Target, an archaeal DUF3860 domain-containing protein: MRGTNSRWEYRRIVALIRGRVDKSSCNTRDIITYMRKEFGHETKPYELEKALVRCERIHRVGSVDLDGEEVTVWISEWDPEFKDNVLLG

Starting minibinder, 63 residues: MLELVATIRRRLQEAHDAALDLYRRVGNSPRGSEESLEDIVTIHEHISAGQSAILRVERRLKQ

Folding the sequences together gives this model.
């Protein structure tokens, strides 16, 4: 059953995010590019990061400076490079 | 037992990849529908639940 427009859009975004982040760590711009190129989905950085924060198994692990902007880097527990202690610092 | 966990993880990843490919193909098809896309997303959600569960199994086996 289809939910509301915003609930459906969130579910769609989460499915696409997992397709990318589960394979290897990447930053928010990488995910935006992936969604646009592979699926034709334009997503605003704010909306994408809201979804990422709520995703089970996906964690912030740092940031990179891209042209003067700090961009968050994400990793999935599904990623073979993820270890239980990577977040404890 | 960890060999079976690795097998399950691999097959879940293969199912995940296939579901994404199906999503892309249905989205580009004149015979596609929003109802089909929603069902494929539901498949993704079930796969994701399996991924979480097998990770919990794996962690317990490594204790």
């Amino acid at each position: 059953m289809r939910g509301t427009n915003s609930r459906w859009e969130y579910r769609r975004i989460v499915a696409l995010i997992r397709g990318r982040v589960d394979k290897s760590s990447c930053n928010t711009r990488d995910i935006i590019t992936y969604m646009r190129k592979e699926f034709g989905h334009e997503t605003k950085p704010y909306e994408l990061e809201k979804a990422l924060v709520r995703c089970e198994r996906i964690h912030r692990v740092g940031s990179v400076d891209l042209d003067g902007e700090e961009v968050t880097v994400w990793i999935s527990e599904w990623d073979p490079e993820f270890k239980d202690n990577v977040l404890l610092g | 037992m960890l060999e079976l966990v690795a097998t399950i993880r691999r097959r879940l990843q293969e199912a995940h990849d296939a579901a994404l490919d199906l999503y892309r193909r249905v989205g580009n098809s004149p015979r596609g529908s929003e109802e089909s896309l929603e069902d494929i997303v539901t498949i993704h959600e079930h796969i994701s639940a399996g991924q979480s569960a097998i990770l919990r199994v794996e962690r317990r086996l490594k204790q």

The binder's two helices cover a mostly helical site, running from target W8, R11 and R12, past A15, R18 and D22, to R57 and W78 in loops. Structures and outcomes here all come from computation, and none is measured. Substitutions are always in the binder, and each variant is compared with its parent, the best design so far.

E38 pairs with target R11 and touches W8; Q51 hydrogen-bonds to target R57 and touches W78. What do E38F and Q51R do to binding?

Result: Predicted binding weakens. R51 gains a salt bridge to target D22, which apparently cannot offset lost bonds to target R11, E56 and R57.

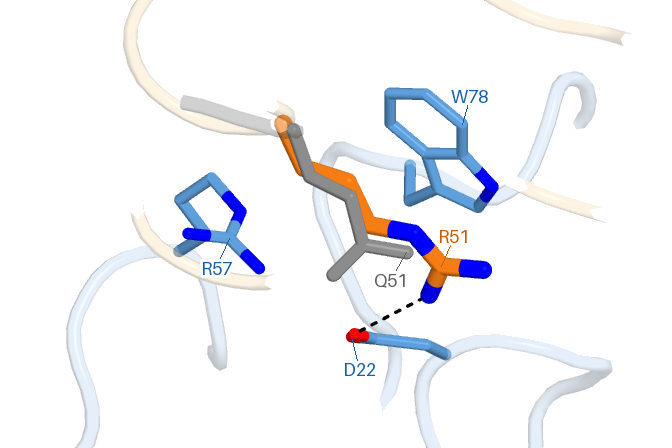
Q51R beside target D22, R57 and W78, with the old side chain gray, the new orange and the target blue. Each close-up shows one of several predicted models, with close polar atoms joined by dashes; the text follows the consensus of the predictions, so the two can differ.

Try E38R and Q51K at those same positions. Which binds more tightly, variant or parent?

Result: Neither; they are predicted to be about equivalent, so the parent stays. K51 pairs with target D22 but sits near positive R57, and R38 loses the target R11 bridge. Gains and losses may cancel.

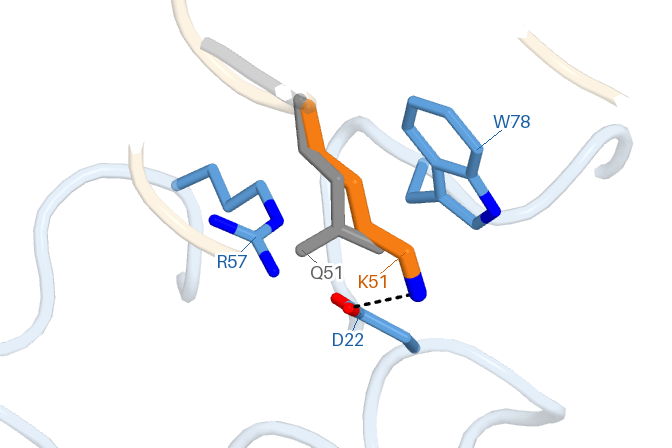
Q51K beside target D22, R57 and W78.

R9 hydrogen-bonds to the backbone of target W78, and Q51 to target R57. What would you anticipate from R9M with Q51F?

Result: A predicted decline. Both new side chains touch target W78, but neither can make the old hydrogen bonds, a likely cost.

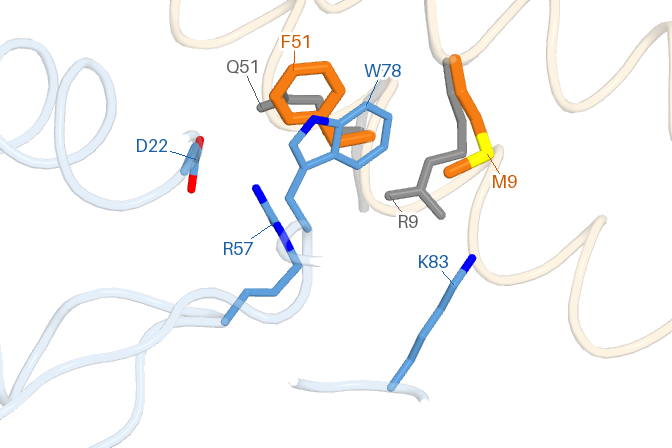
Q51F and R9M near target D22, R57, W78 and K83.

Q13 hydrogen-bonds to target W78, and S48 to target R18 and R57. After Q13D and S48Q, how well does the binder bind?

Result: Better, by prediction, and this becomes the parent. Both keep their hydrogen bonds and add packing, D13 against target W78 and the longer Q48 against target R18, although Q51 loses its bond to target R57. Either closer fit could explain the gain.

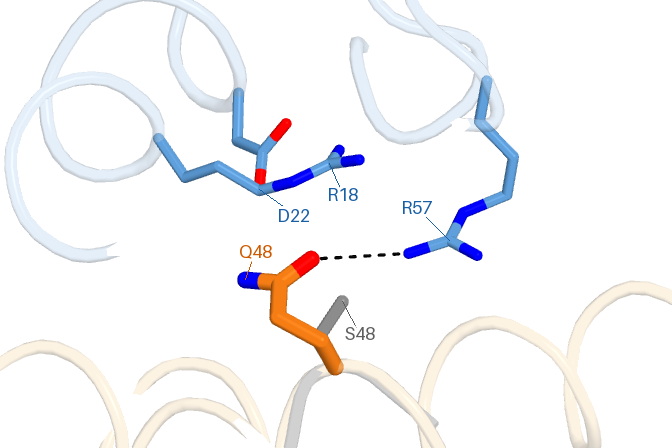
S48Q among target R18, D22 and R57.

H16 rests against target R18, while E38 pairs with target R11. True or false: H16R with E38R favors binding?

Result: False; predicted binding is about unchanged, and the parent stays. Both contacts disappear, and R16 approaches the like-charged target K23, though R38 still touches target W8. The contacts do not explain this tolerance.

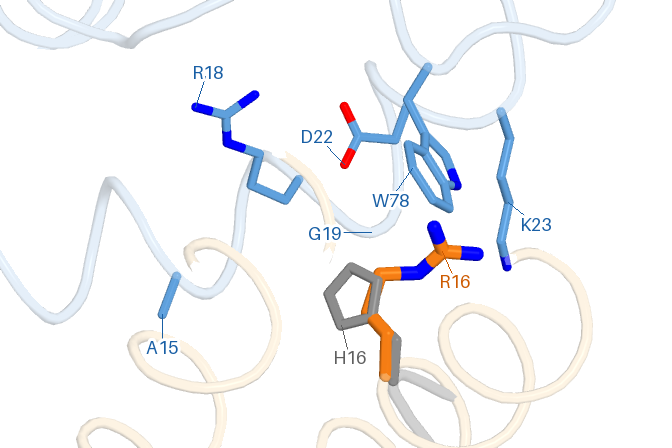
H16R near target R18, G19, D22 and K23.

D17 forms a salt bridge with target K23, and L20 touches target L16. Do D17P and L20F make a stronger binder or a weaker one?

Result: A far weaker one in prediction, with no reliable placement on the target. Proline may disrupt the first helix, though the bulkier F20 could contribute.

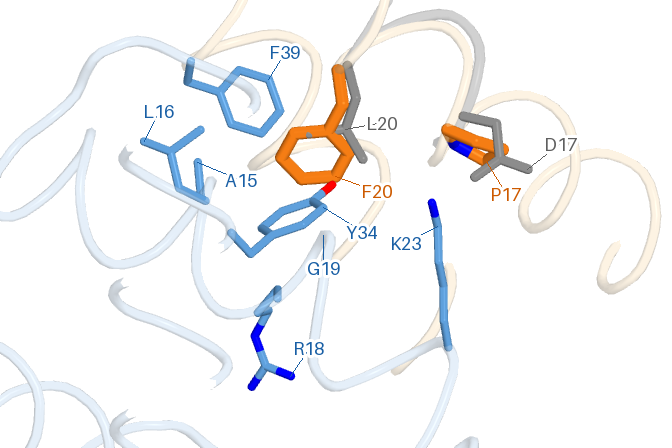
L20F and D17P near target L16, G19, K23 and F39.

R24 lies against target F39, and R59 pairs with target E77. What consequence do R24Y and R59Q have?

Result: Predicted binding becomes much weaker, and the complex is too uncertain to read. Neutral glutamine cannot keep that salt bridge, which may be part of the cost.

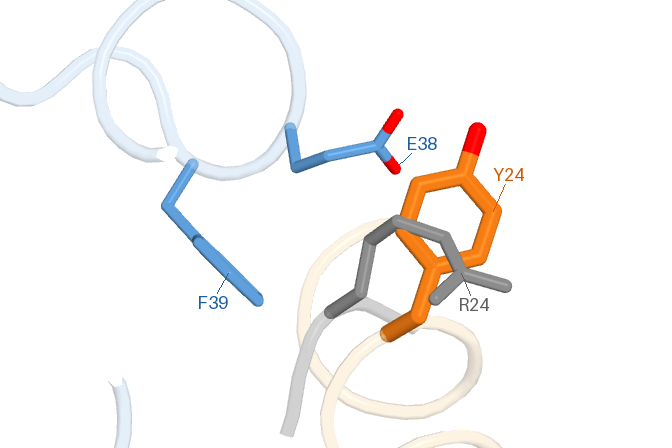
R24Y beside target E38 and F39.

Y23 nestles against target R12, L16 and F39; Q48 hydrogen-bonds to target R18 and R57. Which binds more tightly, the parent or the Y23F, Q48R variant?

Result: The parent, by a wide predicted margin. The variant finds no dependable binding position, perhaps because R48 brings positive charge between two target arginines; the lost tyrosine hydroxyl may also matter.

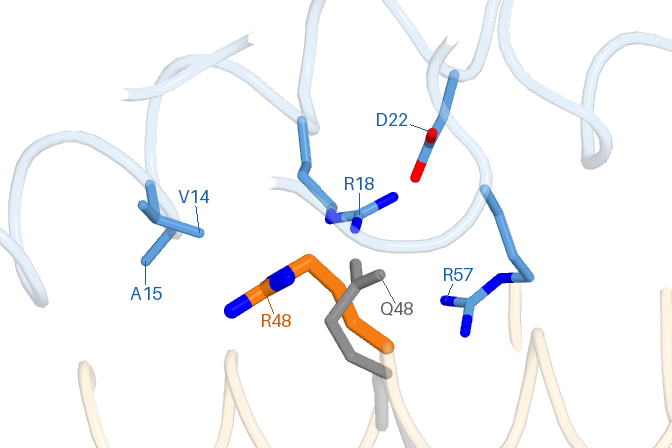
Q48R, overlaid on the parent's pose, near target R18, D22 and R57.

E34 bonds to target W8 and R12, and E45 pairs with target R11. What would you expect from E34D with E45D?

Result: A steep predicted decline, leaving the binder's position uncertain. Aspartate keeps the charge but is one carbon shorter, suggesting that reach matters at one or both positions.

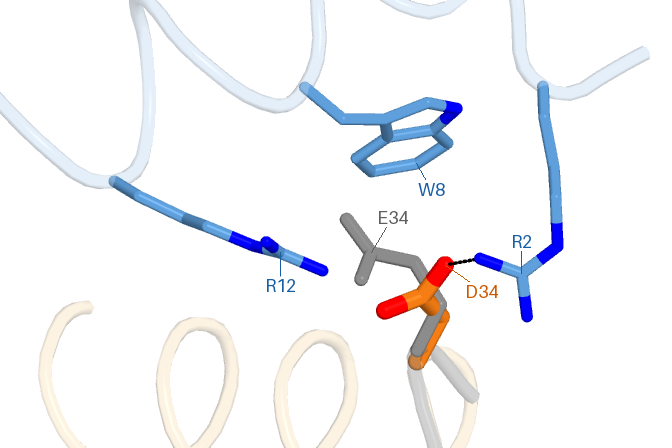
E34D near target R2, W8 and R12.

V41 sits against target W8, R11 and A15, and T42 hydrogen-bonds to target R11. After V41M and T42F, how well does the binder bind?

Result: Less well, the prediction says. M41 shifts to target R12 and L16, while F42 finds no lasting partner. The larger pair seems to loosen the hold around target R11.

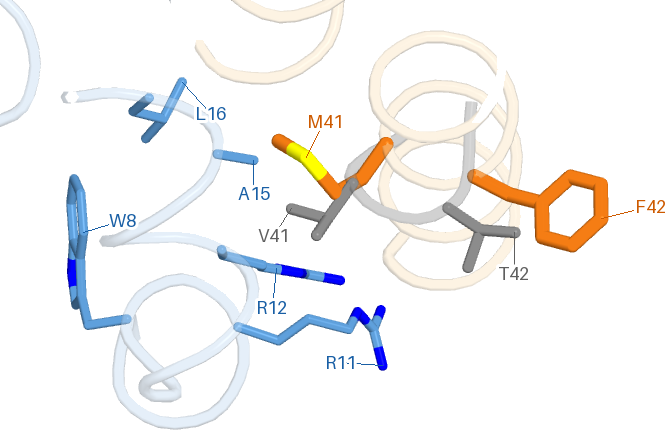
V41M and T42F near target W8, R11, R12, A15 and L16.

E34 engages target W8 and R12, while Q51 touches target W78. True or false: E34W with Q51V favors binding?

Result: False; the pair is predicted to disfavor it. V51 touches target R57 and W78, but W34 makes no stable contact and Q48 loses its backbone hydrogen bond with target R57. The lost polar bonds probably matter.

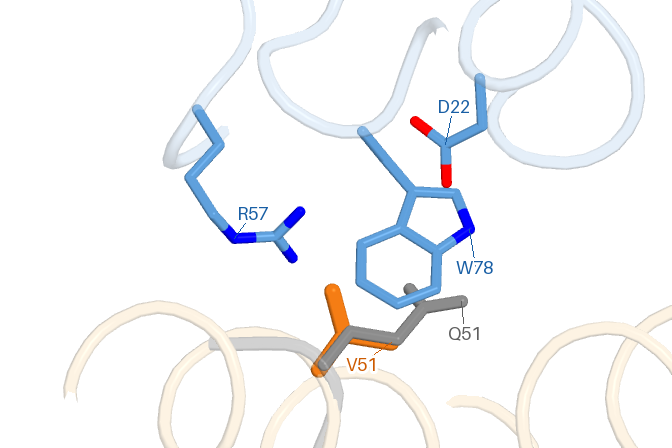
Q51V beside target D22, R57 and W78.

S52 hydrogen-bonds to target E56 and R57, and I54 leans on target W78. Is the S52E, I54F variant stronger or weaker?

Result: Much weaker, as modelled. E52 forms a salt bridge with target R57 and F54 still meets target W78, yet D13 loses its packing there, and H16 and L20 change partners. Added bulk may shift the first helix's fit.

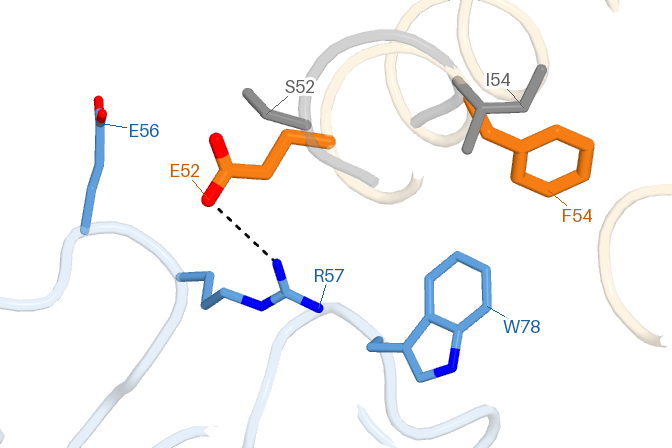
S52E and I54F beside target E56, R57 and W78.

R9 and Q51 both touch target W78, with R9 also bonding to its backbone. What do R9K and Q51Y do to binding?

Result: Predicted binding falls sharply, and no trustworthy arrangement emerges. A rigid ring may fit poorly at 51, but this variant alone cannot separate the substitutions.

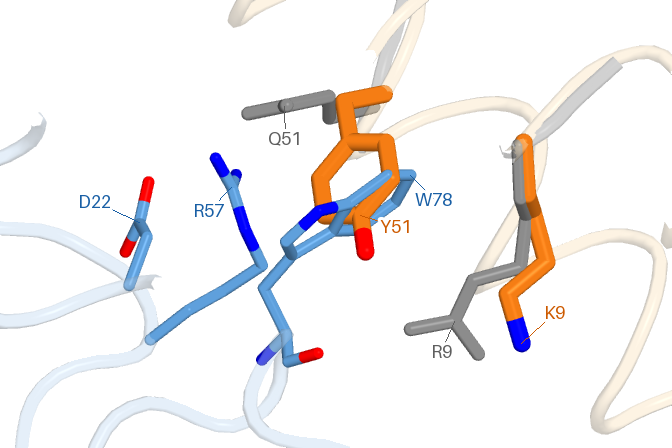
Q51Y and R9K, overlaid on the parent's pose, near target D22, R57 and W78.

H44 touches target A15, and Q51 target W78. Compare the H44F, Q51W variant with the parent: which binds more tightly?

Result: The prediction strongly favors the parent. F44 keeps its contact and W51 reaches target D22 and W78, but L12 loses touch with that tryptophan. Crowding is plausible, as is a cost from losing histidine's polarity.

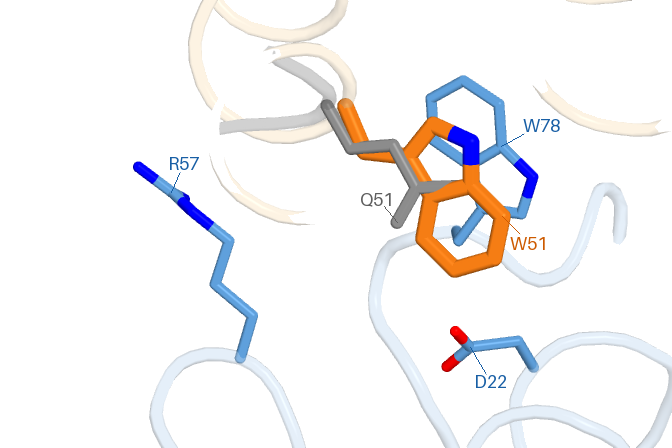
Q51W beside target D22, R57 and W78.

Return to R9 and Q51, both against target W78. What would you anticipate from R9K with Q51K?

Result: A predicted improvement, and a new parent. Both lysines touch target W78, though K9 loses the backbone bond. K51 forms a salt bridge with target D22, which H16 now also touches. Since R9K also accompanied Q51Y, lysine suits 51 better than tyrosine does, probably through flexibility and charge. The bridge is no guarantee: earlier variants that made it while replacing binder E38 did not improve.

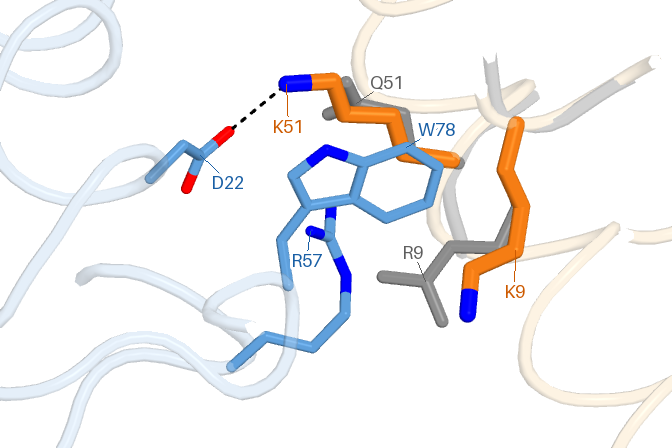
Q51K and R9K near target D22, R57 and W78.

V41 contacts target W8, R11 and A15; Q48 now hydrogen-bonds to target D22 and R57 and lies along R18. After V41I and Q48D, how well does the binder bind?

Result: Far less well, by prediction. I41 adds contact with target R12, and D48 forms salt bridges with target R18 and R57. However, D48 gives up glutamine's hydrogen bonds and sits near negative target D22, which may outweigh those gains.

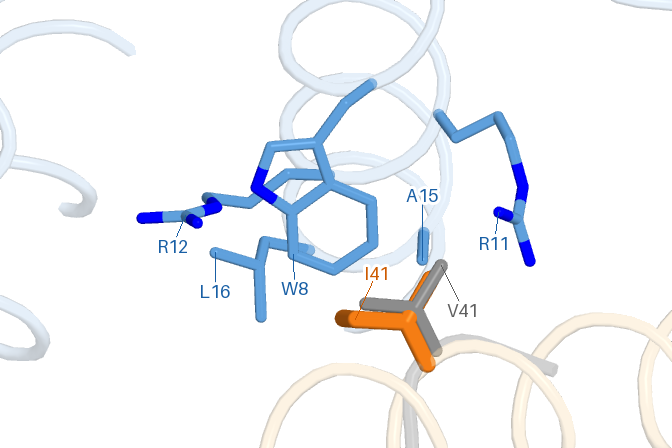
V41I among target W8, R11, R12, A15 and L16.

The parent's Q48 bonds to target D22 and R57, whereas R60 has no regular target partner. True or false: Q48D with R60I favors binding?

Result: False; predicted binding weakens. D48 again pairs with the two target arginines close to target D22, while I60 stays unengaged. Two declines sharing Q48D implicate the aspartate, though their different sizes suggest that the accompanying substitutions also matter.

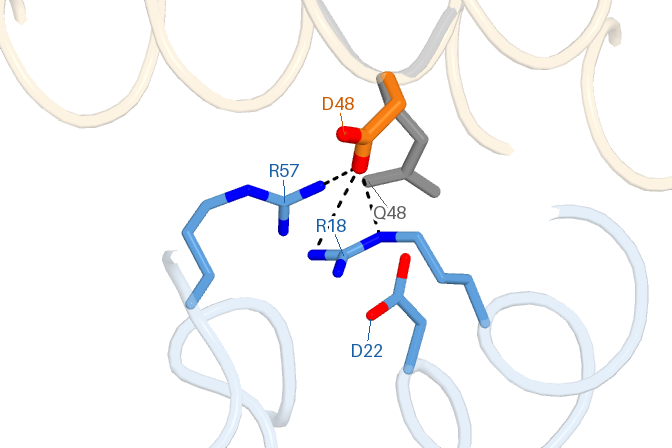
Q48D among target R18, D22 and R57.

The best design overall carries R9K, Q13D, S48Q and Q51K, and is predicted to bind far better than the start, with a confidently modelled interface.

Final sequence: MLELVATIKRRLDEAHDAALDLYRRVGNSPRGSEESLEDIVTIHEHIQAGKSAILRVERRLKQ

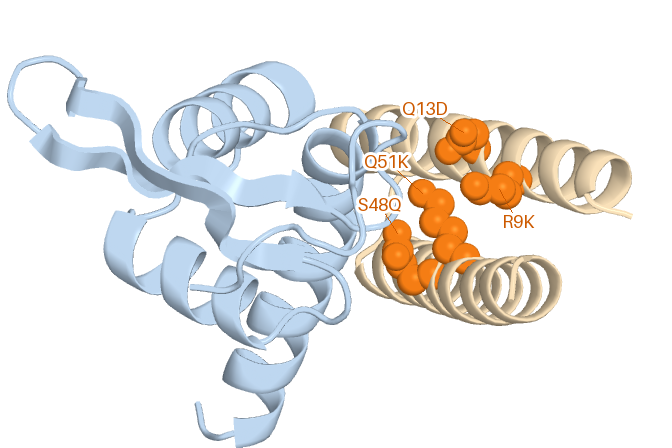
The final complex, with the target pale blue, the binder pale orange and the changed side chains as orange spheres.

So what does this target want? The predictions favor surrounding target W78 with binder K9, L12, D13, K51, I54 and L55, combining packing with a hydrogen bond from D13. At the mixed charges of target R18, D22 and R57, they favor neutral, hydrogen-bonding glutamine at 48 and flexible, positive lysine at 51, though each arrived with a second substitution.

Around target W8, R11 and R12, the favored design keeps glutamates at 34 and 45 and compact V41 and T42; position 38 appears more tolerant. Binder Y23 covers target L16 and F39, while binder D17 and R59 pair with target K23 and E77.

With the caution that paired substitutions blur the blame, the predictions argue against aromatic rings at 51, either charge at 48, shortened acids at 34 and 45, extra bulk at 41 and 42 or at 52 and 54, and proline within the first helix.